The target was a DUF2829 domain-containing protein from Negativicutes, and the binder was an antibody Fv.

Target sequence: MELKEGLLGFDTAIQLLKDDCKVTREKWVEQGKFIVYQKGYPKGIPCNKNTAEAWGLNEGDLFICNPYLQVRNEDGSHSMYSPSSDDVLAEDWCLYLTDDELAFNGLI

Starting design: VH: QVQLQESGGGLVNLGGSMTLSCVASGFDFDEYYMSWVRQTPEKTLELVAAISKSGYLIYYPDTLKGRVTISRDNAKKTLYLQMSSLNFEDTALYYCARQDTELHAEDYWGQGTTVTVSS VL: DIELTQSPPSLPVSLGDQVSISCRSSQSVLHHYGNNNLHWYLQKPGQSPKLVIYKVSNRYSGVPDRFSGSGSGTDFTLKISRVAAEDLGLYFCSQLFFLLRTFGSGTKLEIK

Predicted structure:
């Protein structure tokens, strides 16, 4: 595998996200924190019970989801990711790979 | 209708170079990883190179590293392969293939272009 | 390096037979990603490969239900319950993880 750089700027991190890669910052690696790109559902997705109740819809009704970024938090939960100015200006962005993925790609 | 059209094959001299092109139509080219896969005269399939949607991530087999370059032009919907220092083992039918990132599989292959290395 | 070894390399059949083709991976450590990305292709004479089964057991669009795939770990099997003439050709298993693609050694399905 050929990676162009080990530590990257936010612009490259965005390209990797659009390549369906997980990205992280070097300072986040020990936390298990990483970002993914959620492409969304422009034709809609059937809403579950919680969404149906919140929107006043029936379970199974379609609702449109636009693309957005998700973060996996240290506790394993997922939430919407909004980058801070520090994140946008950071130069410690990198791919988030598990030990198995690192071994498979010859990185450890 | 999905279409991948390879070109640029032919007869090349030992030690020479080649450039192959693959023009895509009928799908959103920039939404797919792409690869070059070759089939030897013995019918063995071998990955030659792979490239991500944006072109940032690239893979070459160790045996080909240093003499192979894959690239893509998403505006022209075209995939490229450059090889140098050609030897007899490079004689093959070269396929352009798209990879569906949800299937994790090449779900469409072109017809291929033949490269023959001679002395 | 990962090697995919298929057996048998040649499988003579009569139409209507039930057949099995085996694919063995040299490395099981890749089970998290590579194991689930084990696919089967059919290449008919003069044609490019066509996807038959993806992710071990899922039939690709338009593939008849006489095709089935199974397996885990390092051992995978493609079964055809009633071989038809259009099923003849060269079968490859393949593993994809991220950008790395490995192809099996091939199995030729042909008439006795």
């Amino acid at each position: 595998m050929e990676l162009k750089e080990g530590l990257l700027g936010f612009d490259t991190a965005i390209q990797l996200l659009k390549d369906d890669c997980k990205v992280t910052r070097e300072k986040w690696v020990e936390q298990g924190k990483f970002i993914v790109y959620q492409k969304g559902y422009p034709k809609g997705i059937p809403c579950n019970k919680n969404t149906a109740e919140a929107w006043g819809l029936n379970e199974g009704d379609l609702f449109i989801c636009n693309p957005y970024l998700q973060v996996r938090n240290e506790d394993g939960s997922h939430s919407m990711y909004s980058p801070s100015s520090d994140d946008v200006l950071a130069e410690d962005w990198c791919l988030y790979l598990t030990d198995d993925e690192l071994a498979f790609n010859g990185l450890i | 209708q999905v279409q991948l059209q390879e070109s640029g094959g032919g007869l090349v001299n030992l030690g020479g170079s080649m450039t192959l092109s693959c023009v895509a139509s009928g799908f959103d080219f920039d939404e797919y990883y792409m690869s070059w896969v070759r089939q030897t005269p013995e019918k063995t399939l071998e990955l030659v190179a792979a490239i991500s949607k944006s072109g940032y991530l690239i893979y070459y087999p160790d045996t080909l590293k240093g003499r192979v370059t894959i690239s893509r032009d998403n505006a022209k919907k075209t995939l490229y392969l450059q090889m140098s220092s050609l030897n007899f083992e490079d004689t093959a039918l070269y396929y352009c293939a798209r990879q569906d990132t949800e299937l994790h599989a090449e779900d469409y292959w072109g017809q291929g272009t033949t490269v023959t290395v001679s002395s | 390096d990962i090697e995919l070894t298929q057996s048998p390399p040649s499988l003579p059949v009569s139409l209507g037979d039930q057949v099995s083709i085996s694919c063995r991976s040299s490395q099981s450590v890749l089970h998290h990603y590579g194991n689930n990305n084990l696919h089967w292709y059919l290449q008919k004479p003069g044609q490019s490969p066509k996807l038959v089964i993806y992710k071990v057991s899922n039939r690709y669009s338009g593939v008849p239900d006489r095709f089935s795939g199974s397996g885990s770990g390092t051992d995978f099997t493609l079964k055809i319950s009633r071989v038809a003439a259009e099923d003849l050709g060269l079968y490859f298993c393949s593993q994809l993880f991220f950008l790395l693609r490995t192809f099996g050694s091939g199995t030729k399905l042909e008439i006795k």

The site took in the target's N-terminus, a helical stretch from Thr12 to Asp19, the loop residues Asp20 and Cys21, and a C-terminal segment from Leu95 to Asn105. Antibody residues are marked HC (heavy chain) or LC (light chain) and numbered sequentially along each chain; unmarked residues belong to the target. All structures and effects came from comparing computed models, and none was measured.

Round 1 made HC S52D, HC T101L and LC Y33F, and predicted affinity fell. In the starting design, HC Ser52 hydrogen-bonded to Asp19, HC Thr101 to Asp20 and LC Tyr33 to Glu101. The variant could not be placed reliably on the target. Each mutation removed a hydroxyl that served a carboxylate, and HC Asp52 would also have brought negative charge toward Asp19, so any of them may have contributed.

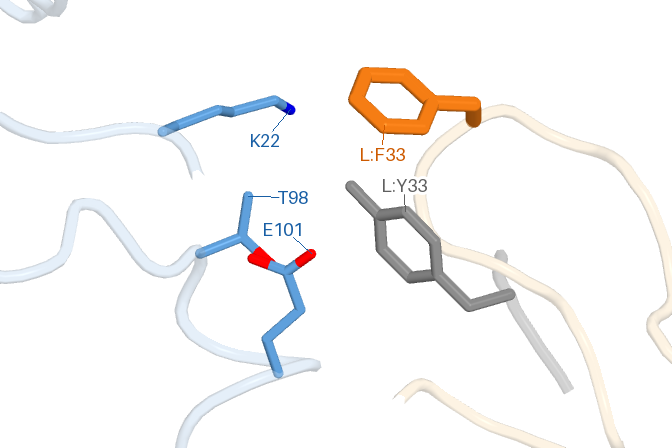
LC Y33F is overlaid on the earlier pose near Lys22, Thr98 and Glu101, with the old side chain gray, the new one orange and target residues blue. These views use one predicted model apiece and draw its polar contacts as dashes; the description keeps to bonds found in a majority of the models.

Round 2 paired HC Y59P with LC L100F and was predicted to bind more weakly than the start. HC Tyr59 had rested against Met1 and LC Leu100 against Phe104, but now no dependable pose emerged. Proline may have distorted the backbone beside HC Ile58, which hydrogen-bonded to the backbone of Glu2, though the phenylalanine's share could not be separated.

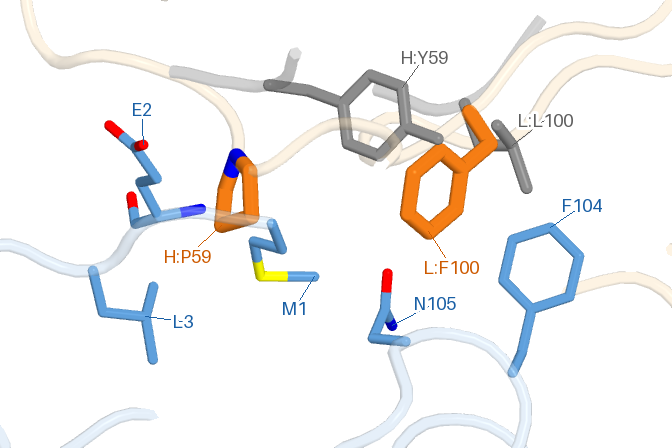
LC L100F and HC Y59P are overlaid on the earlier pose beside Met1, Glu2, Phe104 and Asn105.

Round 3 combined HC S54Y, LC Y33W and LC F97L, a set predicted to be harmful. HC Ser54 had touched Gln15 and bonded to Asp19 through both backbone and side chain, while both LC aromatics had lain against Glu101, with LC Phe97 also meeting Phe104. The variant's position was uncertain. Tyrosine was plausibly too long to reproduce the serine's close hydrogen bond, and tryptophan lacked the hydroxyl of LC Tyr33.

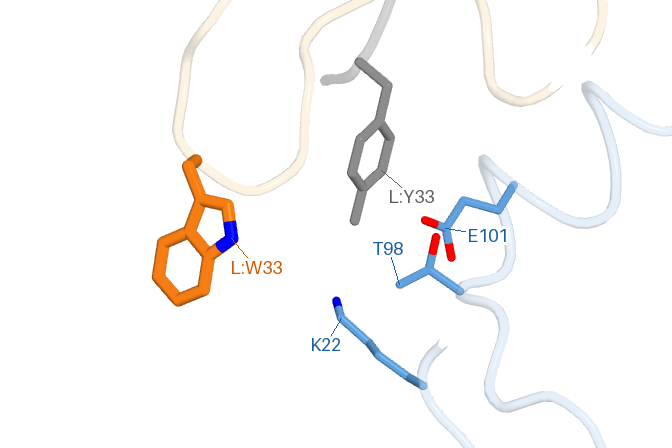
LC Y33W is overlaid on the earlier pose near Lys22, Thr98 and Glu101.

Round 4 introduced HC S52Y, S54L and G55I, and the design was less likely to bind, by the model. Both serines bonded to Asp19 gave way to bulky residues, and no clear arrangement of the complex remained. HC Gly55 had made no consistent contact, but glycine often permits a tight turn that isoleucine resists.

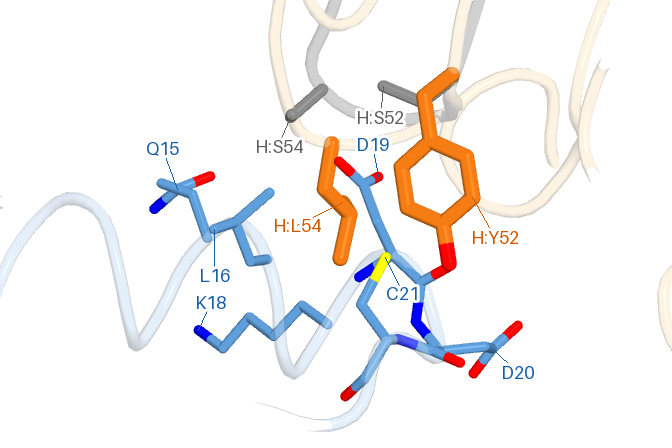
HC S54L and S52Y are overlaid on the earlier pose near Gln15, Leu16, Asp19 and Asp20.

Round 5 made HC S52I and Y56L, and predicted affinity rose sharply. HC Ile52 gave up the serine's hydrogen bond but lay against both Asp19 and Cys21. Where HC Tyr56 had touched Lys4, Thr12 and Leu16, the leucine met Gln15 and Leu16 and formed a backbone hydrogen bond with Met1. Next door, HC Leu57 reached Leu3 and Leu95, although HC Lys53 lost its backbone bond to Asp19 and HC Tyr59 left Met1. The aliphatic pair seemed to seat CDR-H2 better on the target's hydrophobic residues. Both mutations entered the running best.

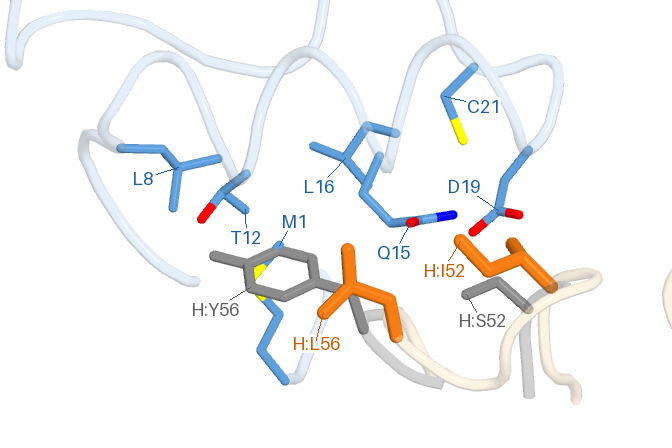
HC Y56L and S52I are shown with Met1, Gln15, Leu16, Asp19 and Cys21.

Round 6 tried HC I58T with LC F97M, and predicted affinity was essentially unchanged. HC Thr58 kept the backbone bond to Met1 and added a side-chain bond there, but lost the isoleucine's contacts with Glu2 and Leu3. LC Met97 stayed on Phe104, exchanged Asp100 for Glu101 and bonded through its backbone to Asn105. Gains and losses may have cancelled, and neither mutation was kept.

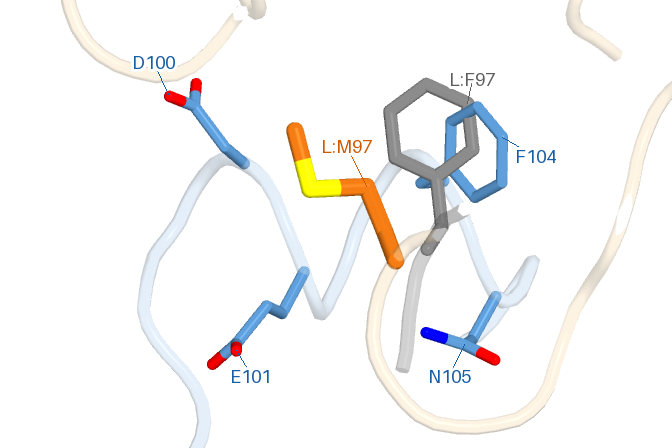
LC F97M is shown with Asp100, Glu101, Phe104 and Asn105.

Round 7 made HC S54A and LC V29T and was predicted to bind much more weakly than the running best. HC Ser54 had still been hydrogen-bonded to Asp19, whereas LC Val29 only grazed Asp100. The model found no convincing pose afterward. Since alanine adds no bulk, the missing hydroxyl was the likelier cause, although the LC mutation could not be excluded.

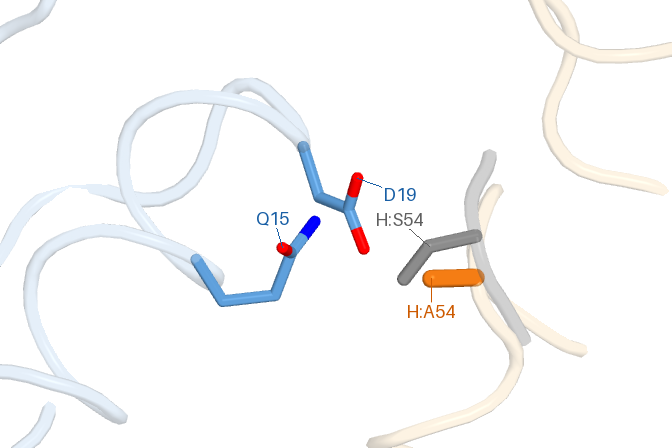
HC S54A is shown with Gln15 and Asp19.

Round 8 brought together HC I52R, HC L56G and LC F98V, and predicted affinity fell steeply. HC Ile52 had covered Asp19 and Cys21, HC Leu56 had covered Gln15 and Leu16, and LC Phe98 had spanned Leu3, Cys21, Leu97 and Glu101. The variant had no trustworthy placement. Arginine might seem a natural partner for Asp19, but any such benefit was apparently outweighed by poor fit or lost hydrophobic surface.

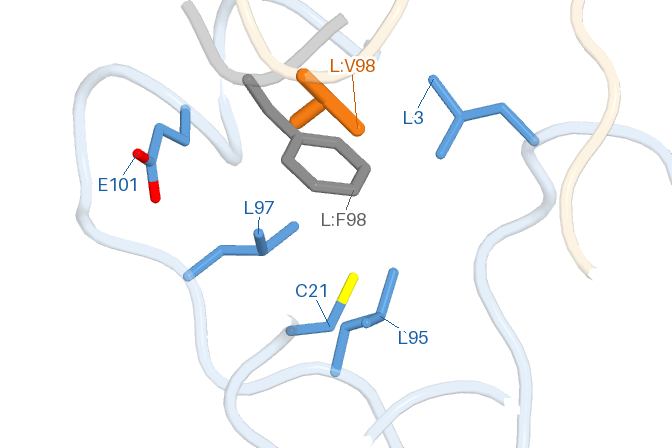
LC F98V is shown with Leu3, Cys21, Leu95, Leu97 and Glu101.

Round 9 paired HC Q99E with LC L100Q and was predicted to bind more tightly. LC Gln100 lay against Phe104, as the leucine had, and added a backbone hydrogen bond to Asn105. LC Val29 settled onto Asp100, while HC Ile58 lost Glu2. Neither residue at HC 99 touched the target consistently, so the contacts pointed toward LC 100 without proving it responsible. The pair was carried into the running best.

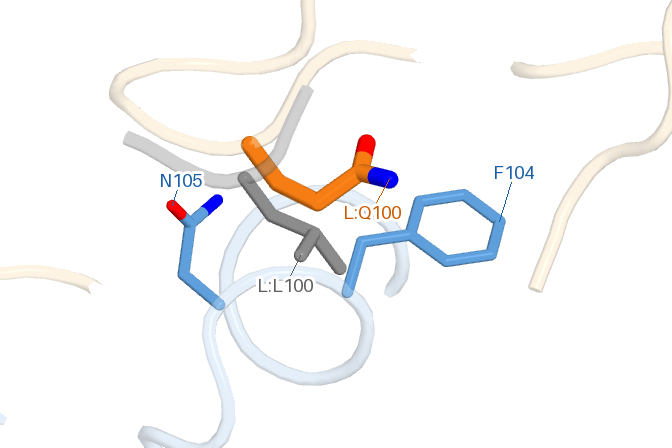
LC L100Q is shown with Phe104 and Asn105.

Round 10 made LC H31R and F97L, which together were predicted to be harmful. LC Leu97 preserved the phenylalanine's contact with Phe104 and its backbone bond to Asn105. LC Arg31 only brushed Asp100 and Glu101, much as the histidine had brushed Thr98 and Glu101. The clearest loss was next door, where LC His32 left Tyr96 and Leu97, perhaps through a shift of CDR-L1.

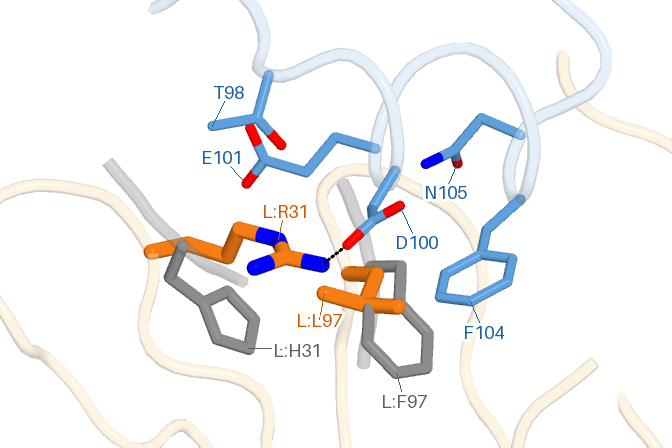
LC F97L and H31R are shown with Thr98, Asp100, Glu101, Phe104 and Asn105.

Round 11 introduced LC H31G and Q100Y, a pair predicted to be harmless but no improvement. Glycine gave up the histidine's marginal contacts, and LC Tyr100 retained both the packing on Phe104 and the backbone bond to Asn105. LC Val29 and HC Leu56 each lost some packing, while HC Lys53 moved away from the like-charged Lys39. A ring could thus be accommodated at LC 100, but the running best stood.

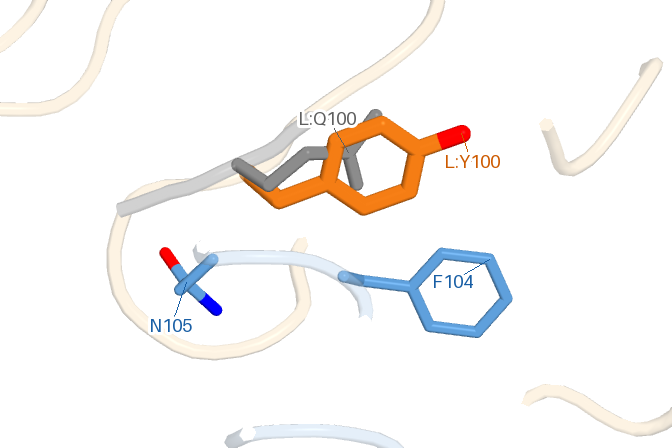
LC Q100Y is shown with Phe104 and Asn105.

Round 12 tried LC V29H with F98Y, and the design was far less likely to bind, by the model. LC Val29 had sat against Asp100 and Phe104, and LC Phe98 against Cys21, Leu97 and Asn105. No reliable complex was obtained. A hydroxyl pushed into that largely nonpolar patch could be costly, as could a larger, polar residue at LC 29.

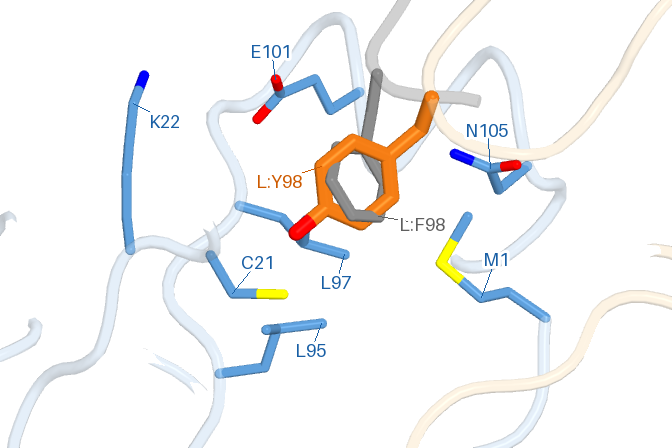
LC F98Y is shown with Met1, Cys21, Leu95, Leu97 and Asn105.

Round 13 made HC L56W and L57K, and predicted affinity dropped a long way. HC Leu56 had fitted against Met1, Gln15 and Leu16, and HC Leu57 among Leu3, Leu16 and Leu95. The model could not settle on a pose. Lysine would have put a charge into a cluster of leucines, and tryptophan may have been too large for its place.

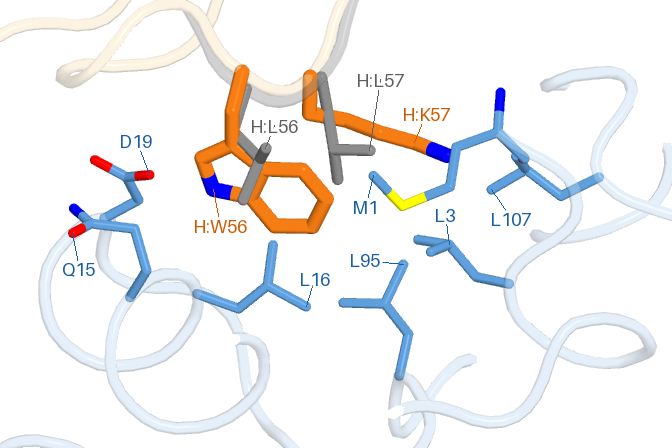
HC L56W and L57K are overlaid on the earlier pose near Met1, Leu3, Gln15, Leu16 and Leu95.

Round 14 combined HC I52Q, LC H32V and LC Q100N and was predicted to be very harmful. HC Ile52 had lain on Asp19, LC His32 along Tyr96, Leu97 and Thr98, and LC Gln100 against Phe104 and Asn105. The variant's binding mode was unresolved. Greater polarity at HC 52 or shorter reach at either LC position might have been responsible.

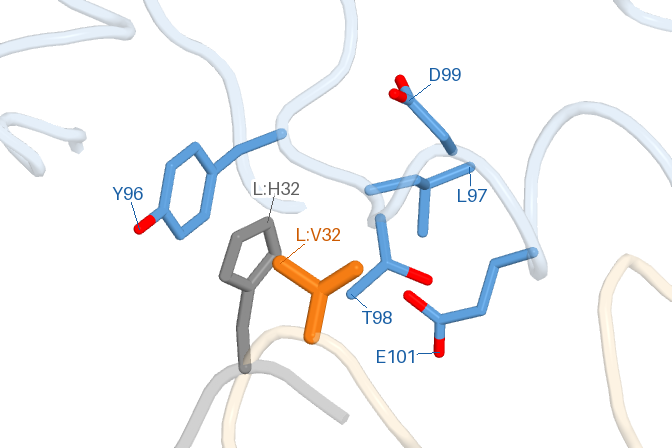
LC H32V is overlaid on the earlier pose near Tyr96, Leu97 and Thr98.

Round 15 made LC H31R, L96Q and F97L, and predicted affinity rose. LC Leu97 kept Phe104 and the bond to Asn105 while extending to Asp100 and Glu101, and LC Arg31 merely skimmed Asp100. HC Leu56 and HC Ile58 regained backbone bonds to Met1, although LC Val29, LC His32 and HC Leu56 lost some packing. This variant differed from round 10 only by LC L96Q, so that mutation turned a loss into a gain in this setting. Yet LC Gln96 hardly reached Phe104, and the leucine had made no lasting contact, which suggested an indirect effect on loop shape. All three mutations joined the running best.

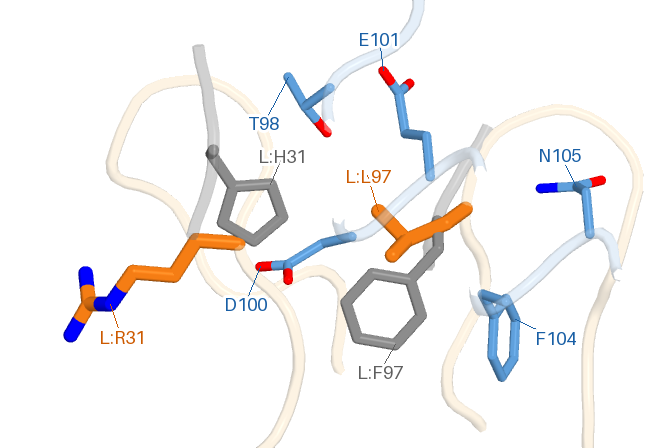
LC F97L and H31R are shown with Thr98, Asp100, Glu101, Phe104 and Asn105.

Round 16 paired HC L56I with LC L30Y, and predicted affinity held about level. HC Ile56 kept Gln15 and the backbone bond to Met1, trading Leu16 for Thr12. LC Tyr30 made only glancing contact with Asp100, where the leucine had packed. Either branched aliphatic residue appeared workable at HC 56, and the mutations were not retained.

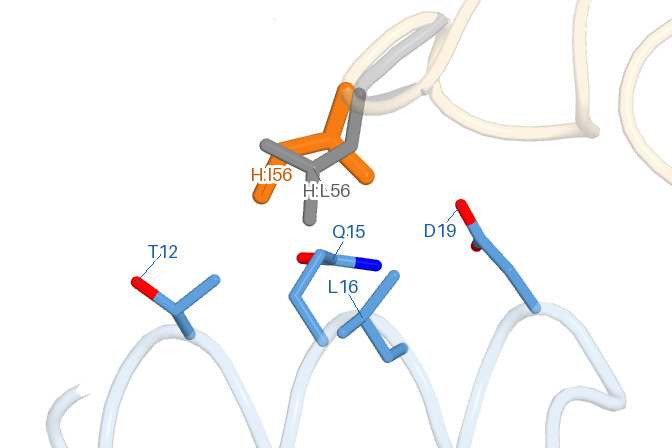
HC L56I is shown with Thr12, Gln15, Leu16 and Asp19.

The best design overall came from round 15. It carried HC S52I, Y56L and Q99E with LC H31R, L96Q, F97L and L100Q, had a confidently modelled interface, and was predicted to bind far more tightly than the start.

Final design: VH: QVQLQESGGGLVNLGGSMTLSCVASGFDFDEYYMSWVRQTPEKTLELVAAIIKSGLLIYYPDTLKGRVTISRDNAKKTLYLQMSSLNFEDTALYYCAREDTELHAEDYWGQGTTVTVSS VL: DIELTQSPPSLPVSLGDQVSISCRSSQSVLRHYGNNNLHWYLQKPGQSPKLVIYKVSNRYSGVPDRFSGSGSGTDFTLKISRVAAEDLGLYFCSQQLFLQRTFGSGTKLEIK

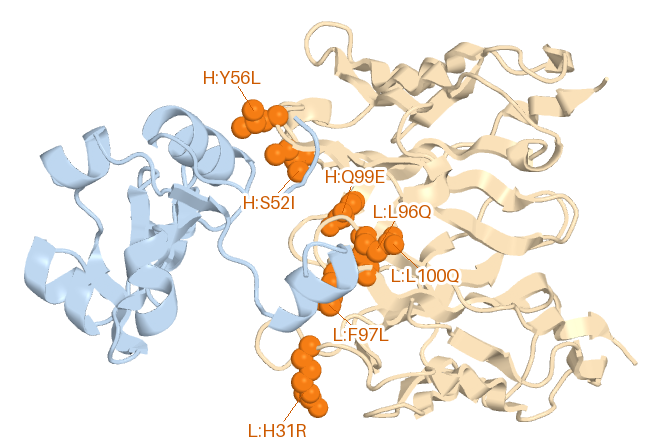
The whole final complex is shown with the target pale blue, the binder pale orange and side chains that differ from the start as orange spheres.

Because mutations came in groups, most lessons about single positions remained inferences. At Asp19 and Asp20, the predictions favored small hydrogen-bond donors at HC Ser54 and HC Thr101, plus a salt bridge from HC Lys53. Around them they favored hydrophobic packing: isoleucine at HC 52, leucine or isoleucine at HC 56, HC Leu57 against Leu3, Leu16 and Leu95, and LC Phe98 against Cys21 and Leu97. The backbones of HC 56 and HC 58 held the target's N-terminus.

At Phe104 and Asn105, the predictions favored a CDR-L3 that packed against the ring and offered backbone hydrogen bonds. Side chains had more latitude here, with phenylalanine, methionine or leucine at LC 97 and glutamine or tyrosine at LC 100, though LC Leu97 alongside LC Arg31 did well only with LC Gln96. The changes to avoid, by the model, were replacing HC Ser54 or LC Phe98, putting charged or large polar residues at HC 52, charging HC 57, using glycine or tryptophan at HC 56, and placing proline at HC 59.